Biochemist: The target is a DGC domain protein from Clostridia: MFENNKSVLCLVTCPGGSNVSLLAYKAATLLEKEGNGKFVRLGGEQFKEKDLKRLADAAKYAKQWVLIEGCIKGCGKKVLDGAGIEVDKHFLVTSLGIERENKIDYTDEELEQVLTAIKAMLD

The starting binder is an antibody Fv: VH: EVQLVQSGAEVKKPGSSVKVSCKASGGTFDSLVTSWVRQAPGQGLEWMGGIIRVLDATNYAQKFQGRVTITADESTSTAYMELSSLRSEDTAVYYCARLDSDQESVDIWGQGTLVTVSS VL: NFMLTQPHSVSESPGKTVTISCTRSSGSISKNNIYWYQQRPGSAPTTVIYRNDDRPSGVPDRFSGSIDSSSNSASLTISGLKTEDEADYYCQSITLLSVIEVFGGGTKLTVL

Predicted starting complex, target first:
């Protein structure tokens, strides 16, 4: 994996079973594919040893940390705080007025809205 | 239910070393961090150092740097703390504590090991 | 590095509410998770609050934790105070990637 040691932006989500967590995950995936950062994937809401290892490895090259969460519950923030990683930018999908629902579905329009908002925040 | 069982009380002379063990029973040593904390008579809790096995990382409080060594043996689920060049001020109860990987809580403490340093 | 400062002692009557502060000397209190421990005489500490405001199973809901960025402090609040709550209380900050832990100096809670 080639990385620019000067400007590696790491994206983190807190995976879950809601539409807004799925939107956050998909947005992070697409941002990585477009070259807007490296998506450091956590395995779930419970913080495990392998998640700590992934964060430790990313911390060796990360210059900025962006946390993308579905809603205000803040599980990703507490994981990064436990590791001692300062969040530089924190985005909530629900901040766009998208209501959290226990479903694995979202619209293309919702995803575009989320992506546009995150890109504006990263500028 | 996991319990942390520490080795028994010790009486030591100044200048010697002590090695305290901390064995996890009823489970495995799957903690995020294993910490060593001491408490002198009538005093507060004082962090000495900790070890994170998954990162192969160990760190010590500056006060104990050079005198303390923390290790772990995964095959026996046992962590160790060795403090050298003992002085009377090292008389304390020594605790091990484990931060549970679930919920990041430090809800498991050993029973404590009294180390008395006297001539 | 930083220190966590607690009042040396606090006291309050049964049934009332007490708050124990934990002030960080440098850097933001919000940067790391804060833990709270209760220690009765002759016993090992036990966790009453983890990750700022979460309660372990078995800890009564009259124990609560909070973070105040404006005063750069964490607080442990105990409502409906009972005589068995008389103990020493410690706050702690943990930073896993650097393997650093900082304890507050402790607060003796007296229930009069």
């Amino acid at each position: 994996m080639f990385e620019n040691n000067k400007s590696v932006l790491c994206l983190v989500t807190c995976p879950g079973g809601s539409n807004v967590s799925l939107l956050a995950y998909k947005a992070a995936t697409l941002l990585e594919k477009e070259g807007n950062g490296k998506f450091v994937r956590l395995g779930g809401e419970q913080f495990k040893e392998k998640d700590l290892k992934r964060l430790a490895d990313a911390a060796k090259y990360a210059k900025q940390w962006v946390l993308i969460e579905g809603c205000i519950k803040g599980c990703g923030k507490k994981v990064l705080d436990g590791a001692g990683i300062e969040v530089d930018k924190h985005f909530l999908v629900t901040s766009l007025g998208i209501e959290r629902e226990n479903k694995i579905d979202y619209t293309d329009e919702e995803l575009e809205q989320v992506l546009t908002a995150i890109k504006a925040m990263l500028d | 239910e996991v319990q942390l069982v520490q080795s028994g009380a010790e009486v030591k002379k100044p200048g010697s070393s002590v090695k305290v063990s901390c064995k996890a029973s009823g489970g495995t040593f799957d903690s995020l961090v294993t910490s060593w904390v001491r408490q002198a008579p009538g005093q507060g809790l004082e962090w000495m150092g900790g070890i994170i096995r998954v990162l192969d990382a160990t760190n010590y409080a500056q006060k104990f740097q050079g005198r303390v060594t923390i290790t772990a043996d995964e095959s026996t689920s046992t962590a160790y703390m060795e403090l050298s060049s003992l002085r009377s001020e090292d008389t304390a109860v020594y605790y091990c504590a484990r931060l549970d990987s679930d919920q990041e809580s430090v809800d498991i403490w050993g029973q404590g090991t009294l180390v008395t340093v006297s001539s | 590095n930083f220190m966590l400062t607690q009042p040396h002692s606090v006291s309050e009557s049964p049934g009332k509410t007490v708050t124990i502060s934990c002030t960080r000397s440098s850097g933001s209190i919000s940067k790391n998770n804060i833990y709270w421990y209760q220690q009765r005489p002759g016993s090992a500490p036990t966790t009453v609050i983890y990750r700022n405001d979460d309660r372990p199973s078995g800890v009564p809901d009259r124990f609560s934790g909070s973070i105040d960025s404006s005063s750069n402090s964490a607080s442990l609040t105990i409502s409906g105070l009972k005589t068995e709550d008389e103990a020493d209380y410690y706050c702690q900050s943990i930073t896993l990637l650097s393997v650093i832990e900082v304890f507050g100096g402790g607060t003796k809670l007296t229930v009069l």

Where do they meet?

Structural biologist: On two largely helical stretches of the target, Gln46 to Ala59 and Lys77 to Glu86. All structures and binding effects here are computed, not measured. HC and LC mark the antibody's heavy and light chains, each numbered sequentially.

Biochemist: With the start as our reference, what are LC Asp54Glu and Leu97Ile likely to do to binding?

Structural biologist: Likely diminish it. LC Glu54 keeps the salt bridge to target Lys78, and LC Ile97 still rests against target Ala56, Ala83 and Ile85, so the contacts don't explain the loss.

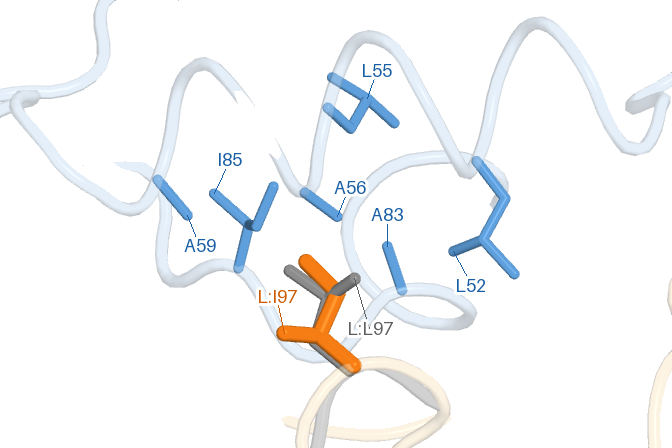
LC Leu97Ile near target Ala56, Ala83 and Ile85, with the old side chain gray, the new orange and the target blue. Throughout, dashed lines are the polar contacts of just the one model drawn; the description keeps to bonds found in a majority of the models.

Biochemist: Would a mutant with HC Asp102Ser and LC Asn33Pro outcompete the reference?

Structural biologist: No, plausibly it would lose. Serine gives up the salt bridge to target Lys48, and proline cannot donate the hydrogen bond asparagine makes to target Lys78's backbone. Either could matter.

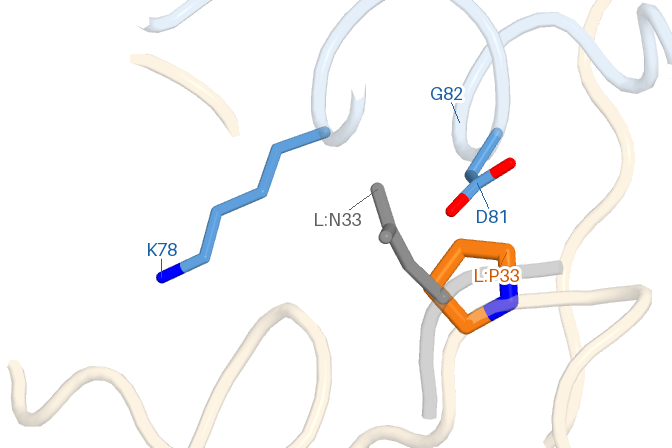
LC Asn33Pro beside target Lys78, Asp81 and Gly82.

Biochemist: Would HC Asp30Ser with Ser105Asn be a step backward?

Structural biologist: No, a predicted step forward, and our new reference. Serine removes a negative charge near target Glu49, while HC 105 has no stable contact in either model. Less repulsion might help, but neither change is tested alone.

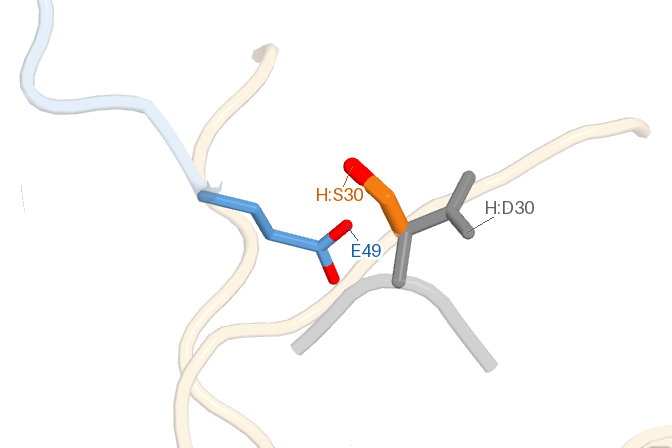
HC Asp30Ser beside target Glu49.

Biochemist: How would binding shift with LC Asp53Gln and Asp54Trp?

Structural biologist: It would likely weaken sharply. Both aspartates form salt bridges with target Lys78, and neither neutral replacement holds a contact. LC Ser30 and Asn33 also lose hydrogen bonds to target Lys77 and Lys78, suggesting that the acidic pair anchors this whole region.

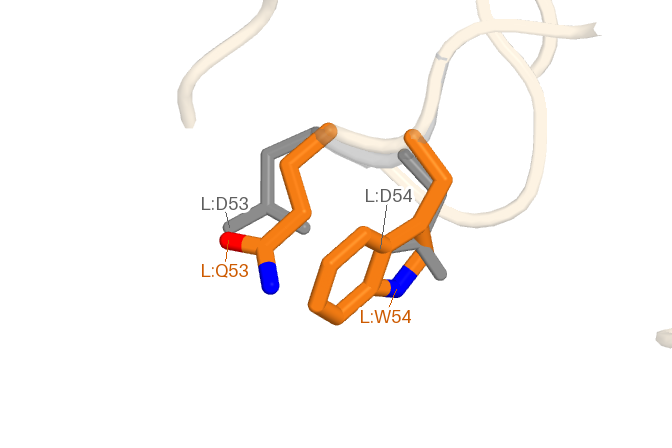
LC Asp53Gln and Asp54Trp, with the old binder laid onto the new pose.

Biochemist: Is the mutant with HC Val33Leu and LC Asn32Leu a stronger binder?

Structural biologist: Yes, predicted stronger, so it becomes the reference. HC 33 has no lasting target contact either way. LC Asn32 grazes target Asp81 and Gly84, and leucine grazes only Asp81. No added contact accounts for the gain.

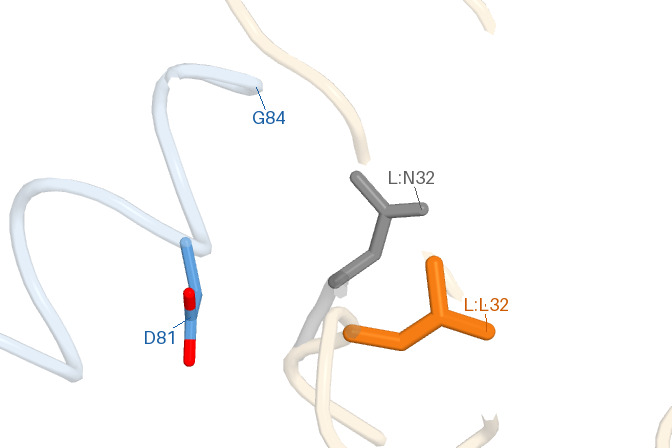
LC Asn32Leu near target Asp81 and Gly84.

Biochemist: What are LC Leu32Asn and Thr95Leu likely to do?

Structural biologist: Likely diminish binding greatly. LC Asn32 regains its light touch on target Gly84. LC Thr95 skims target Gly82 through Gly84, whereas leucine reaches only Gly82. Heavy-chain contacts with target Lys48 and Leu52 also vanish, so the pair may disturb how the antibody sits.

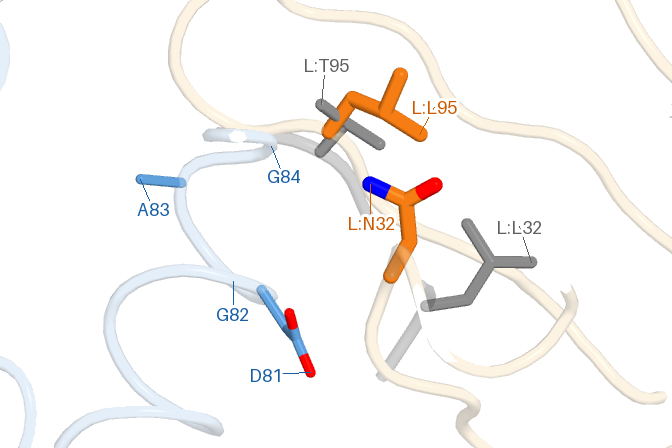
LC Thr95Leu and Leu32Asn beside target Asp81 through Gly84.

Biochemist: Would LC Ile94Ser with Leu97Tyr outcompete the reference?

Structural biologist: No, it is expected to lose badly. LC Ile94 only brushes target Gly82, but LC Leu97 nestles among target Leu52, Ala56, Ala83 and Ile85. Tyrosine may be too bulky there, though this mutant cannot be placed reliably, leaving its contacts unknown.

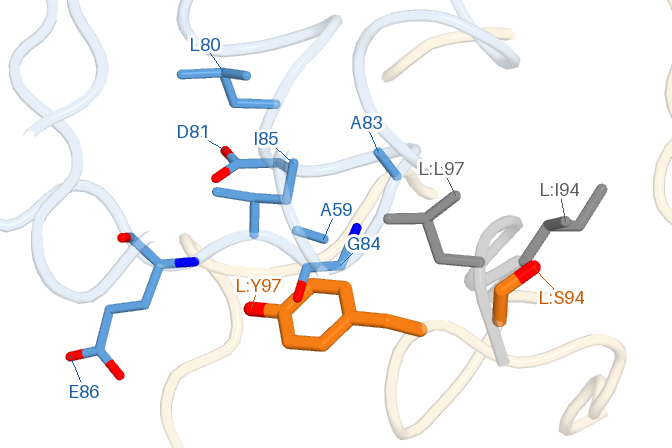
LC Leu97Tyr and Ile94Ser laid onto the reference pose, near target Ala59, Ala83 and Ile85.

Biochemist: Would HC Leu55Val with Asp102Asn be a step backward?

Structural biologist: No, the prediction is more like standing still. The shorter valine loosens packing against target Leu52, Lys53 and Ala56, and asparagine drops the salt bridge to target Lys48. That bridge looks dispensable, which casts suspicion on LC Asn33Pro in the earlier pair.

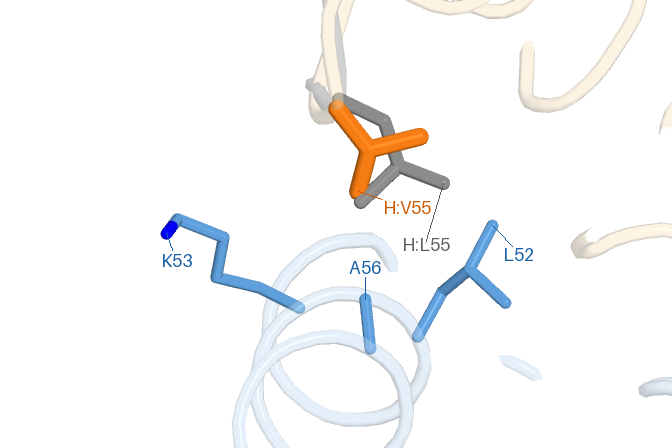
HC Leu55Val beside target Leu52, Lys53 and Ala56.

Biochemist: How would binding shift with LC Lys31Arg and Leu97Gln?

Structural biologist: It would likely weaken a great deal. Arginine touches target Glu86 but lacks lysine's salt bridge. Glutamine loses contact with target Leu52 and Ile85, plus the backbone hydrogen bond to target Ala83. A polar amide probably suits that greasy patch poorly, though both changes may contribute.

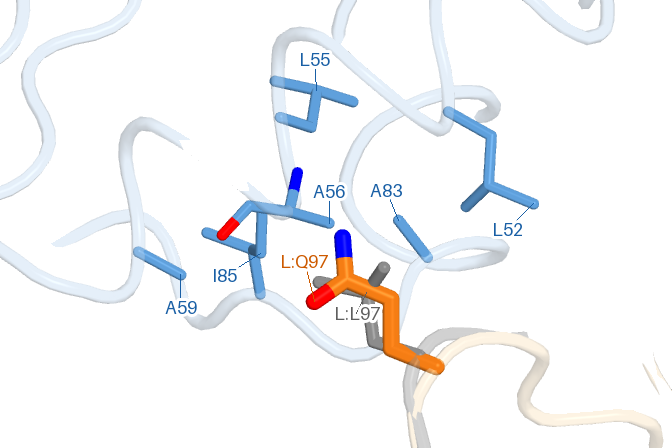
LC Leu97Gln among target Leu52, Ala56, Ala83 and Ile85.

Biochemist: Is the mutant with LC Ser30Gly and Thr95Ile a stronger binder?

Structural biologist: No, equivalent as modelled. LC 30 bonds to target Lys77 through its backbone, which glycine can do too. Isoleucine, beta-branched like threonine, keeps the glancing contacts with target Gly82 through Gly84.

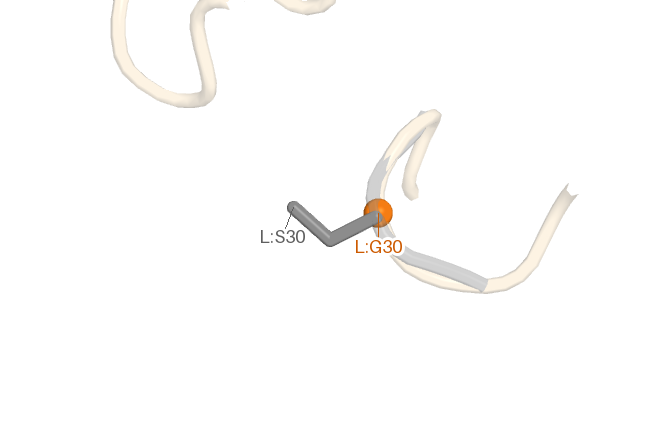
The LC Ser30Gly change.

Biochemist: What are HC Ser30Asp and Glu104Thr likely to do to binding?

Structural biologist: Likely nothing. Aspartate trades the hydrogen bond serine now makes with target Glu49 for a like-charge encounter, and threonine loses a faint contact with target Gln46. That weakens the idea that repulsion at HC 30 matters much.

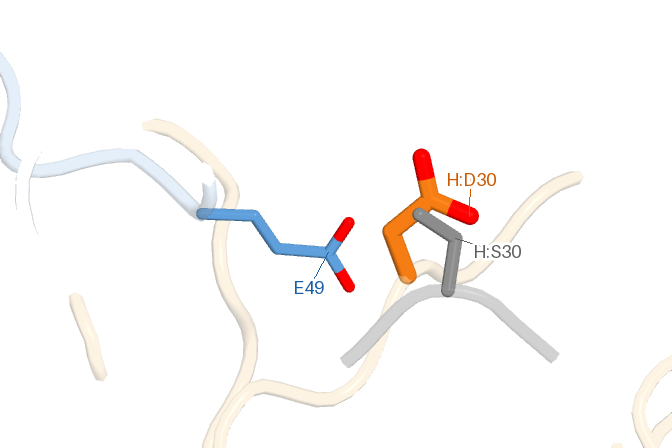
HC Ser30Asp beside target Glu49.

Biochemist: Would LC Ile94Val with Leu97Arg outcompete the reference?

Structural biologist: No, plausibly it would lose by a wide margin. Valine still brushes target Gly82. Arginine reaches target Ala59 and the Gly84 backbone, but abandons Leu52, Ala83 and Ile85. I'd infer that a long, charged side chain cannot replace leucine's nonpolar fit.

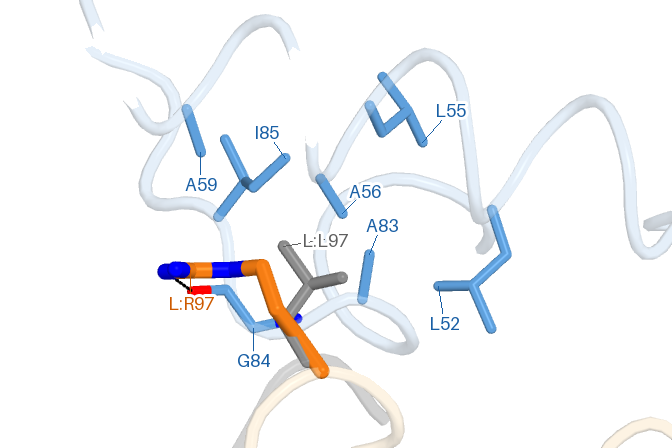
LC Leu97Arg near target Ala56, Ala59 and Gly84.

Biochemist: Would HC Ala57Lys with Asp107Met be a step backward?

Structural biologist: No, a computed step forward, and this becomes the reference. Neither position holds a target contact before or after. HC Leu32 gains packing against target Leu52, so the effect may be indirect.

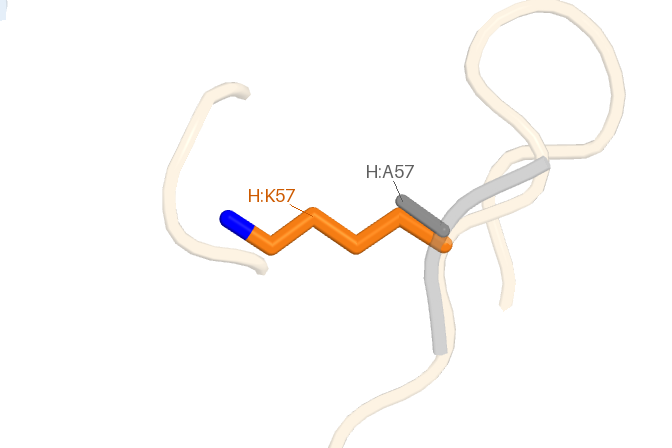
The HC Ala57Lys change.

Biochemist: How would binding shift with HC Asp102Lys and LC Ile94Ala?

Structural biologist: It would probably not shift. HC Asp102 by now only grazes target Lys48, and lysine bonds to it through the backbone, while HC Gln103 loses its bond to target Gln46. LC Ala94 still brushes target Gly82. That tolerance points toward LC 97 in the earlier pairs with LC 94.

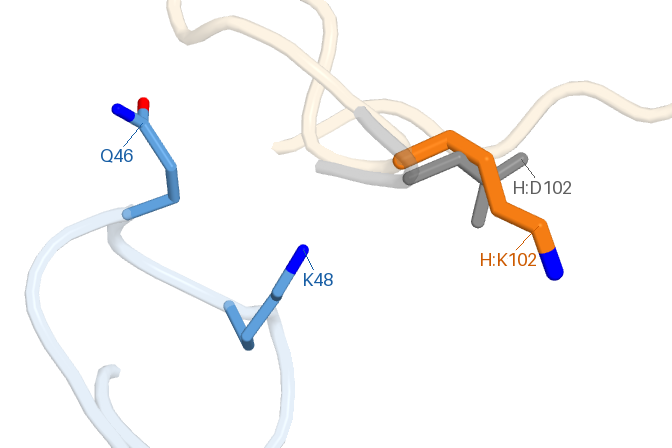
HC Asp102Lys near target Gln46 and Lys48.

Biochemist: Which design ranks best overall?

Structural biologist: The current reference, predicted to bind far better than the start, with a confidently modelled interface. It carries HC Asp30Ser, Val33Leu, Ala57Lys, Ser105Asn and Asp107Met, plus LC Asn32Leu: VH: EVQLVQSGAEVKKPGSSVKVSCKASGGTFSSLLTSWVRQAPGQGLEWMGGIIRVLDKTNYAQKFQGRVTITADESTSTAYMELSSLRSEDTAVYYCARLDSDQENVMIWGQGTLVTVSS VL: NFMLTQPHSVSESPGKTVTISCTRSSGSISKLNIYWYQQRPGSAPTTVIYRNDDRPSGVPDRFSGSIDSSSNSASLTISGLKTEDEADYYCQSITLLSVIEVFGGGTKLTVL

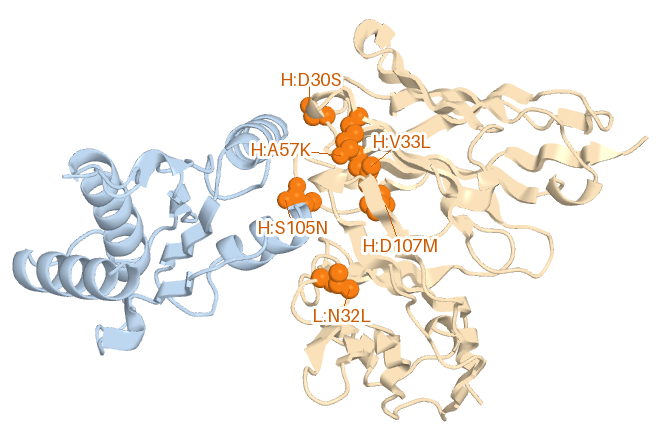
The final complex, with the target pale blue, the binder pale orange and side chains that differ from the start as orange spheres.

Biochemist: So what does this target want from a binder?

Structural biologist: The predictions favor leucine at LC 97 against target Ala56, Ala83 and Ile85, with LC Leu96 and Leu97 bonding backbone to backbone with target Gly82 and Ala83. They also favor aspartates at LC 53 and 54 for target Lys78, supported by LC Asn33, and lysine at LC 31 for target Glu86. Nonpolar HC Leu32, Ile52, Val54 and Leu55 cover the target from Phe47 to Ala56, while HC 102 appears to tolerate either charge.

They argue against neutralizing the acidic pair, proline at LC 33, and aromatic, polar or charged residues at LC 97, where even isoleucine is suspect. Leucine at LC 95 is also doubtful. Every change comes paired, so individual blame remains an inference, but the predicted gains all leave the core contact residues in place and alter positions with little or no target contact.